What stood out at this site was a tryptophan: a broad, greasy side chain exposed in a loop of the target, with a second tryptophan not far away and lysines and an arginine around them. The target was a YdhG-like domain-containing protein from bacteria, and the binder was a nanobody. Every structure and every binding verdict I'll describe was computed, and nothing was measured.

The target's sequence was this: MTGTKTRSPPAAARARAGTTAAREAPKKAARPVTARAGSEDAAVRIDRLIAGLADWRGATLAGIRRVIREVEPGVIEEWKWMGTPVWSHGGMVALANAHKDKVKLTFFHGARLRDPHGLFNAGLGGNRWRAIDFRQGDAVDTQALRALLREAIDYNATHAVPGSRGSRR
And the nanobody we started from was this: QVQLQESGGGLVQAGGSLRLSCAASGSIDGIGIMGWYRQAPGKQREFVAISFDESTRYAGSVKGRFTISRDNAKNTVYLQMNSLEPEDTAVYYCNVLDNTREYWGQGTQVTVSA

This is the structural model for those sequences.
């Protein structure tokens, strides 16, 4: 796959990721309200991230995002950990990072998925997380990726973790 | 359940250094992210640094002065803080994402005197 180099100017405004609005520590860890309240801001920040990647990584990340949104139109986009796109539906499904030589798509429950098309190629020694490293020239196999995303979303639907995840907003 | 134990805080003169540690123990599924936040008096808690396996990120105010590192065999994250300034005075909190669950430490005080 030859990546299309993006020519869009990057958005200059850098919104605060991870925010100084982090909740006071004495309380037990709970999903921060600011993370959920920022889901529309997250979409804009993800747009700017993709636009700022002026090489094959931007096109790859855009393709991944498109497939995620197509598989589940109700997916919640989040901007976490100082610049990380996260996709959630009934809990966290996946995150993405663009590195210098790869785009990594990480599945939070990857070790529990069948992965029928064998997409996972990173994190294979980990307990739960699995990832797909996409390198320059790799095709995004969208049919296989849709199947894997469906598995991940279905996993959350049948393995909901107790707590405040996704309930109040 | 994951328990977090922070250490390494204290009082230091401006320009000095401290190294914070946070060790995770208990029933661990798979810690993917370890990081540090801080809260100064009268301010909201703010992001300082995080470590993924291959990725680190820093708040702009600490970039170049602070270094996050991690020892996965010990489930321990470190924050090396150099060139400390009075504005770095805060309670520093360890944050861990074990699978999809977030855990927070009790905090360790860092005080930087002029």
């Amino acid at each position: 796959m030859t990546g299309t180099k993006t020519r869009s100017p990057p958005a200059a405004a850098r919104a605060r990721a991870g925010t100084t609005a982090a909740r006071e520590a004495p309380k037990k860890a709970a999903r921060p309200v600011t993370a959920r309240a920022g889901s529309e801001d997250a979409a804009v920040r993800i747009d700017r991230l993709i636009a700022g990647l002026a090489d094959w990584r931007g096109a790859t990340l855009a393709g991944i995002r498109r497939v995620i949104r197509e598989v589940e139109p109700g997916v919640i986009e989040e901007w976490k950990w100082m610049g990380t796109p996260v996709w959630s539906h009934g809990g966290m499904v996946a995150l993405a990072n663009a590195h210098k030589d790869k785009v990594k798509l990480t599945f939070f429950h990857g070790a529990r998925l069948r992965d029928p098309h064998g997409l996972f190629n990173a994190g294979l020694g980990g307990n739960r997380w699995r990832a797909i490293d996409f390198r320059q020239g790799d095709a995004v196999d969208t049919q296989a990726l849709r199947a894997l995303l469906r598995e991940a979303i279905d996993y959350n639907a049948t393995h909901a973790v107790p707590g405040s995840r996704g309930s109040r907003r | 359940q994951v328990q977090l134990q922070e250490s390494g805080g204290g009082l230091v003169q401006a320009g000095g250094s401290l190294r914070l540690s946070c060790a995770a123990s208990g029933s661990i599924d798979g810690i993917g992210i370890m990081g540090w936040y801080r809260q100064a008096p009268g301010k909201q808690r703010e992001f300082v640094a995080i470590s993924f396996d291959e990725s680190t990120r820093y708040a702009g105010s600490v970039k170049g002065r602070f270094t996050i590192s991690r020892d996965n065999a010990k489930n321990t994250v470190y924050l090396q803080m150099n060139s400390l300034e009075p504005e770095d005075t805060a309670v520093y909190y360890c944050n861990v994402l074990d699978n999809t669950r977030e855990y927070w430490g009790q905090g360790t005080q860092v005080t930087v005197s002029a």

Residues were numbered straight along each chain. The two tryptophans were the target's W81 and W129. In the starting model, the binder's I33 and L97 packed against both, and its I50 against W81. Around that greasy center, the binder's D29 paired with the target's R128, its E54 paired with K102 and K104, and its R57 hydrogen-bonded to T84, N97 and the backbone of W81. Each new design changed the best design so far.

The first design carried the mutation N99G, in CDR3. N99 had hydrogen-bonded to the target's H109 and packed on R128. In silico, N99G should raise affinity for the target, so it became the best design so far. G99 gave up both side-chain contacts, but its backbone now hydrogen-bonded to W129. Perhaps the smaller residue simply fit more easily there.

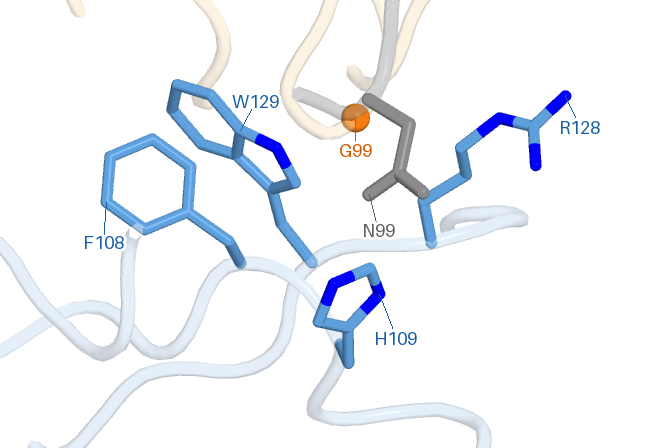
N99G in close-up, old side chain gray and new one orange, with the target's F108, H109, R128 and W129 in blue. Here and below, any dashes link polar atoms that lie close in one sampled model; the text counts only contacts that most of the models share.

Next came D29Y in CDR1 with R57F in CDR2. D29 had hydrogen-bonded to the backbone of the target's N127, R128 and W129; R57 had reached T84, N97 and the backbone of W81. According to the prediction, the pair makes the binder far worse at holding the target, and it was dropped. The model no longer settled on one way of docking. Both mutations swapped a charged side chain for an aromatic one, which may have cost polar contacts, but we couldn't say which mattered more.

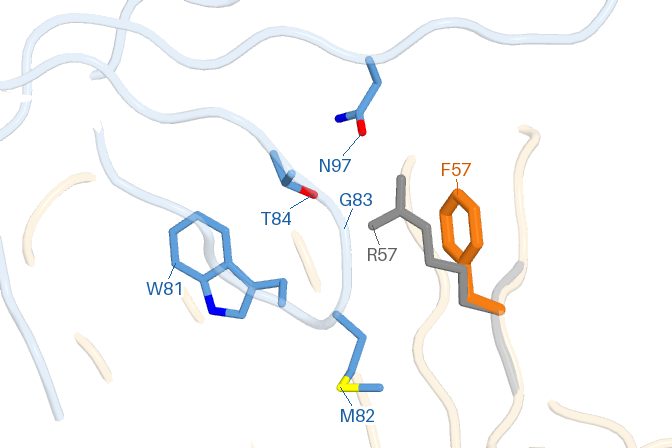
R57F, laid onto the earlier design's pose, near the target's W81, M82, G83, T84 and N97.

The next design combined R57K with T100V. R57 had the contacts I just listed, and T100, in CDR3, packed on the target's M92, F108 and H109. As a catalogue entry it would read: variant, R57K with T100V, predicted neutral for binding. The best design so far stayed. K57 hydrogen-bonded to the backbone of M82 instead, while V100 kept its neighbors and added V161. Lysine kept the positive charge and valine a similar size, which may be why little changed.

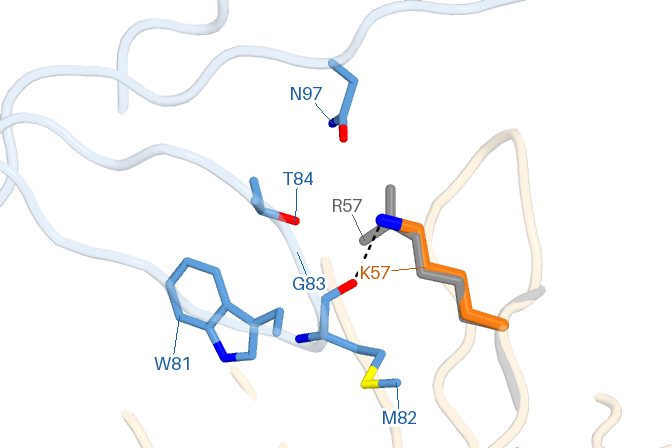
R57K, with the old binder laid onto the new pose, near the target's W81, M82, G83, T84 and N97.

Then S55Y, in CDR2, where S55 had hydrogen-bonded to the target's H99. The S55Y variant's predicted affinity for the target decreased, and it was set aside. Y55 packed on N97 and H99, but the binder shifted, and D29 traded its backbone hydrogen bonds for a salt bridge with R128. The added bulk was probably hard to fit.

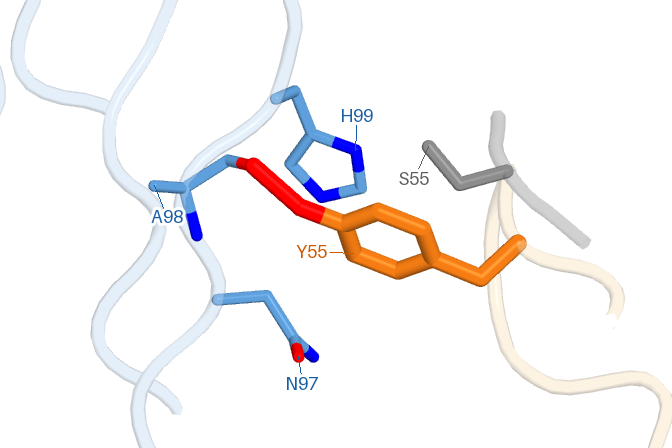
S55Y beside the target's N97, A98 and H99.

D29F and G99Y came together next. D29 had made those backbone hydrogen bonds, and G99 its own backbone bond to the target's W129. In silico, the pair should lower affinity for the target, so neither was kept. F29 packed on R128. Y99 kept the bond to W129 and added contacts with H109 and R128, yet the whole pose was different. Phenylalanine can't hydrogen-bond through its side chain as D29 did, which may be part of it.

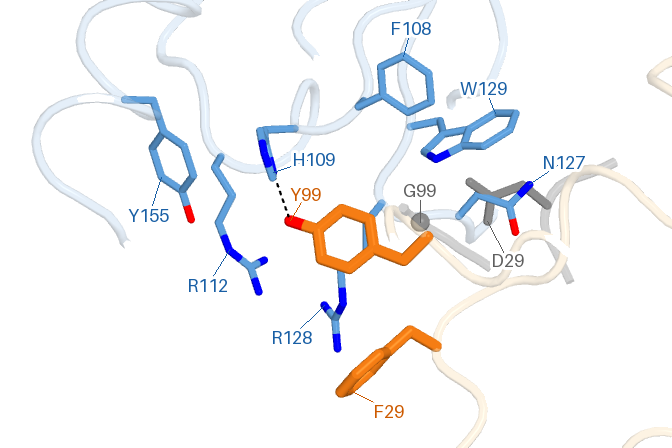
G99Y and D29F, with the target's F108, H109, R112, N127, R128, W129 and Y155.

I50R and E54Q followed, both in CDR2. I50 had packed on the target's W81, and E54 had formed a salt bridge with K102. According to the prediction, this pair makes the binder far worse at holding the target, and the best design so far stood. R50 now hydrogen-bonded to the backbone of W81, and Q54 came only loosely near D101 and K102. Together they put a charge where a greasy residue had been and removed one that had faced a lysine.

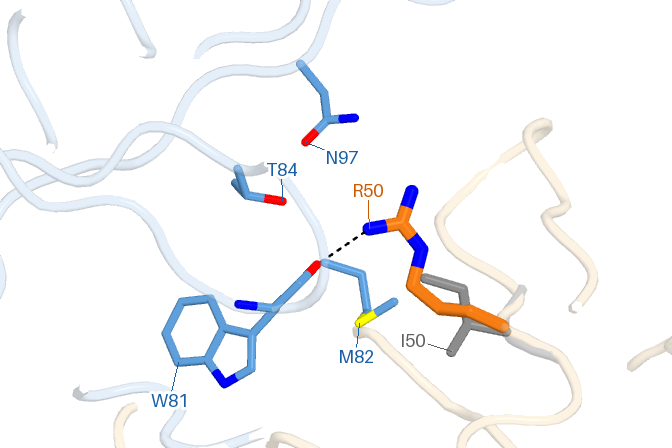
I50R, with the old binder laid onto the new pose, near the target's W81, M82, T84 and N97.

The next design paired G32Y, in CDR1, with G99V. G32 had only brushed the target's W129; G99 held it through a backbone hydrogen bond. Catalogue entry: variant, G32Y with G99V, predicted strongly destabilizing for binding. It was not carried forward. Oddly, the contacts looked richer: Y32 packed on L95, T106 and W129 and hydrogen-bonded to T106, while V99 packed on F108, H109 and R128. The bond from residue 99 to W129 was gone, but the contacts alone didn't explain so large a drop.

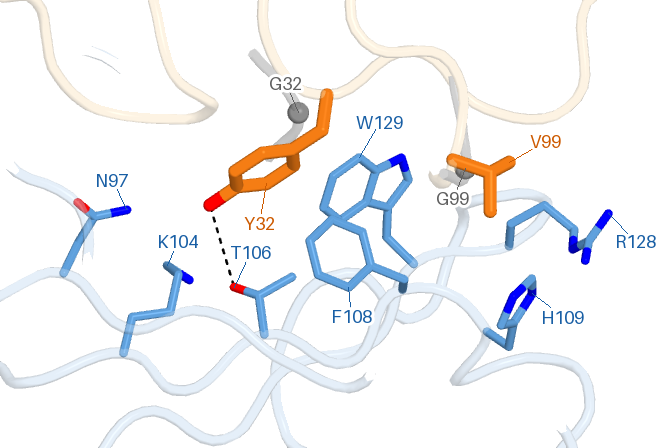
G99V and G32Y, with the target's N97, K104, T106, F108, H109, R128 and W129.

R57Y then came with D98E. R57 had its hydrogen bonds to T84, N97 and the W81 backbone, and D98, in CDR3, its salt bridge with the target's R128. This variant's predicted affinity for the target decreased sharply, and we went back to the best design so far. The model gave no settled docking. Glutamate kept the negative charge but was longer, and tyrosine lost the positive one; either could have contributed.

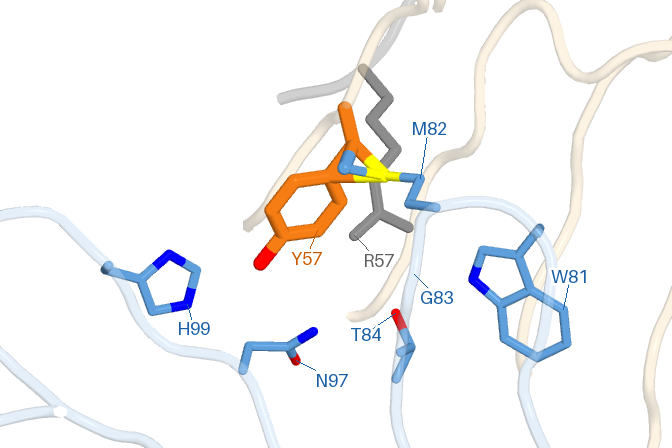
R57Y near the target's W81, M82, G83, T84, N97 and H99.

T100G came alone. T100 had packed on the target's M92, F108 and H109. In silico, T100G should lower affinity for the target, and by a large margin, so T100 stayed. G100 only grazed H109, and the binder shifted. Glycine has no side chain to fill that space, the likeliest reason.

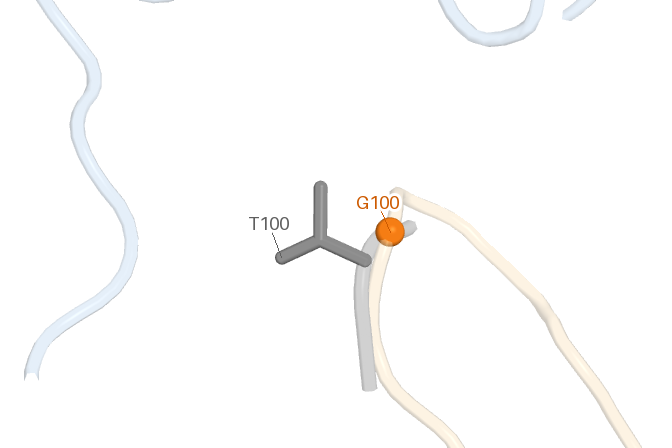
T100G, with the old binder laid onto the new pose and no target residue close enough to be drawn.

G99M was also a single mutation, again at the residue whose backbone bonded to the target's W129. According to the prediction, G99M makes the binder far worse at holding the target, and G99 was kept. No dependable pose came out. Methionine's size is the obvious suspect.

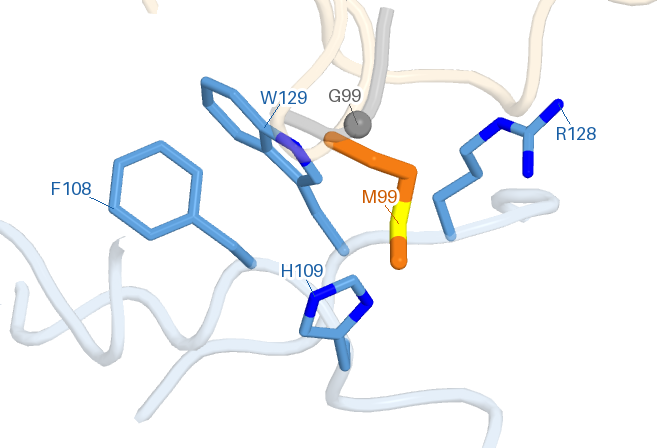
G99M, laid onto the earlier design's pose, with the target's F108, H109, R128 and W129.

S55T came with N95Y. S55 had its hydrogen bond to the target's H99, while N95, in CDR3, had no steady contact. Catalogue entry: variant, S55T with N95Y, predicted stabilizing for binding. Both were carried forward in a new best design so far. T55 sat only loosely near N97 and H99, but Y95 packed on W81 and hydrogen-bonded to it. An aromatic residue with a hydroxyl suits a tryptophan, though the two mutations weren't separated.

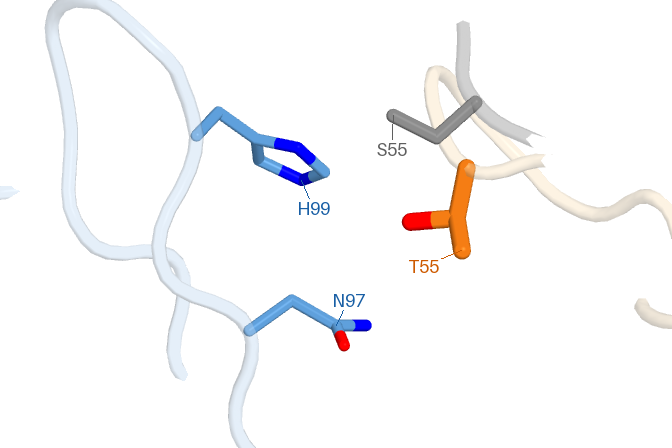
S55T, with the old binder laid onto the new pose, near the target's N97 and H99.

F52L and T56I were next, both in CDR2. F52 had packed on the target's T84 and N97; T56 had touched nothing steadily. The variant's predicted affinity for the target increased, and both mutations were kept in the best design so far. L52 now packed on W81 and L95, greasy against greasy, while I56 still had no steady contact. That pointed toward L52, without proving it.

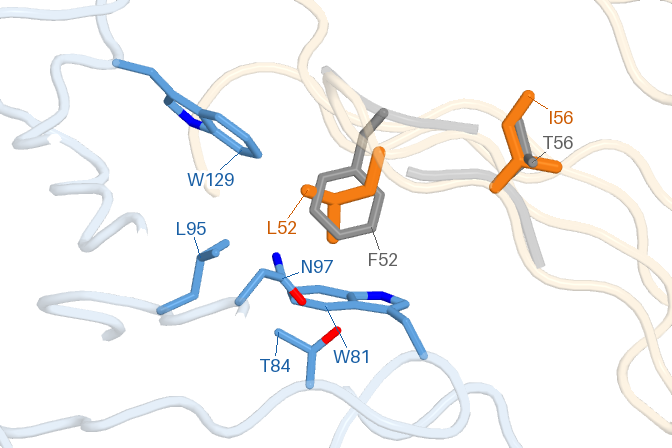
F52L and T56I, with the old binder laid onto the new pose, near the target's W81, T84, L95, N97 and W129.

G99F came on its own, with G99 still bonded through its backbone to the target's W129. In silico, G99F should lower affinity for the target, again by a lot, and it was rejected. F99 kept that bond and packed on H109 and R128, but I33 lost its packing on W129. So the bond wasn't enough; bulk here probably disturbed its surroundings.

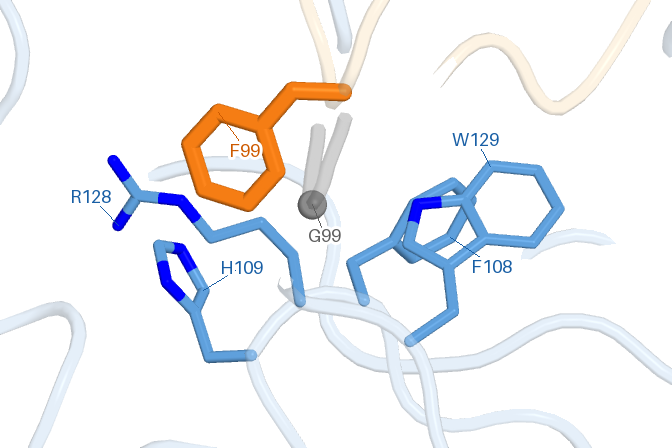
G99F with the target's F108, H109, R128 and W129.

Then G32E with L97F. G32 had only brushed the target's W129, and L97 had packed on W81, M92 and W129. According to the prediction, the pair makes the binder far worse at holding the target, so neither stayed. E32 packed on W129, and F97 kept its old neighbors and added F108. But G99 lost its bond to W129, and T100 its packing on M92 and F108. The larger ring may have pushed neighbors aside, though E32 could share the blame.

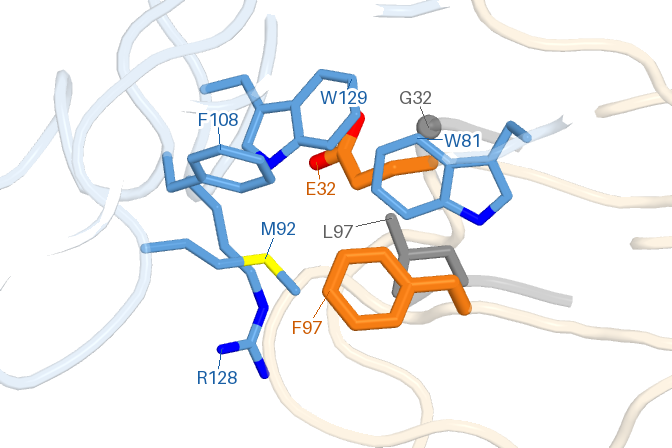
L97F and G32E, with the target's W81, M92, F108, R128 and W129.

E54D came with T100V. E54 had salt bridges with the target's K102 and K104, and T100 packed on M92, F108 and H109. Catalogue entry: variant, E54D with T100V, predicted neutral for binding. The best design so far was unchanged. D54 kept K102, lost K104 and hydrogen-bonded to H99; V100 kept all three neighbors. Charge at one position and size at the other were preserved, which fits the small effect.

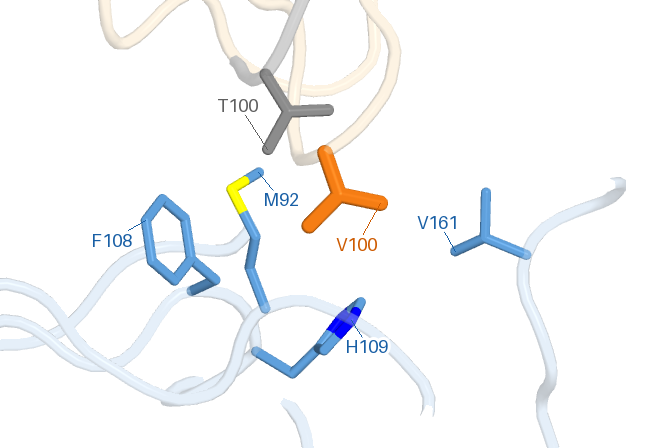
T100V with the target's M92, F108, H109 and V161.

That was the last design. The best overall carried N99G, S55T, N95Y, F52L and T56I, and was predicted to bind far better than the start. Its sequence was this: QVQLQESGGGLVQAGGSLRLSCAASGSIDGIGIMGWYRQAPGKQREFVAISLDETIRYAGSVKGRFTISRDNAKNTVYLQMNSLEPEDTAVYYCYVLDGTREYWGQGTQVTVSA

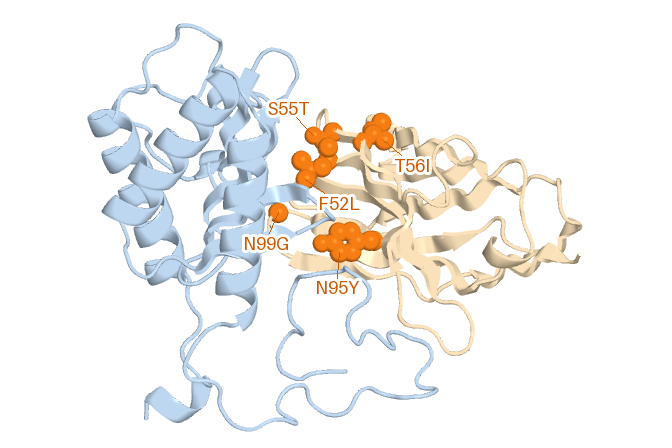
The whole final complex, target pale blue and binder pale orange, with the side chains that differ from the start as orange spheres.

So what did this target want? The predictions favored greasy side chains around W81 and W129: I33, I50, L97 and probably L52, with Y95 adding a hydrogen bond. They favored glycine at 99 most clearly: methionine and phenylalanine each failed alone there, and tyrosine and valine failed in company. Position 100 needed a modest side chain; threonine or valine served, glycine didn't. Facing the lysines, an acid at 54 looked right, and aspartate seemed tolerable. At 57, arginine was the safe choice and lysine passed, while both aromatics sat in failed pairs. D29 and D98 were best left acidic near R128, though they were only ever changed alongside something else. Residue 55 was better small than as tyrosine. And what to avoid, as far as the predictions go, was bulk at 99 and the assumption that more contacts mean tighter binding.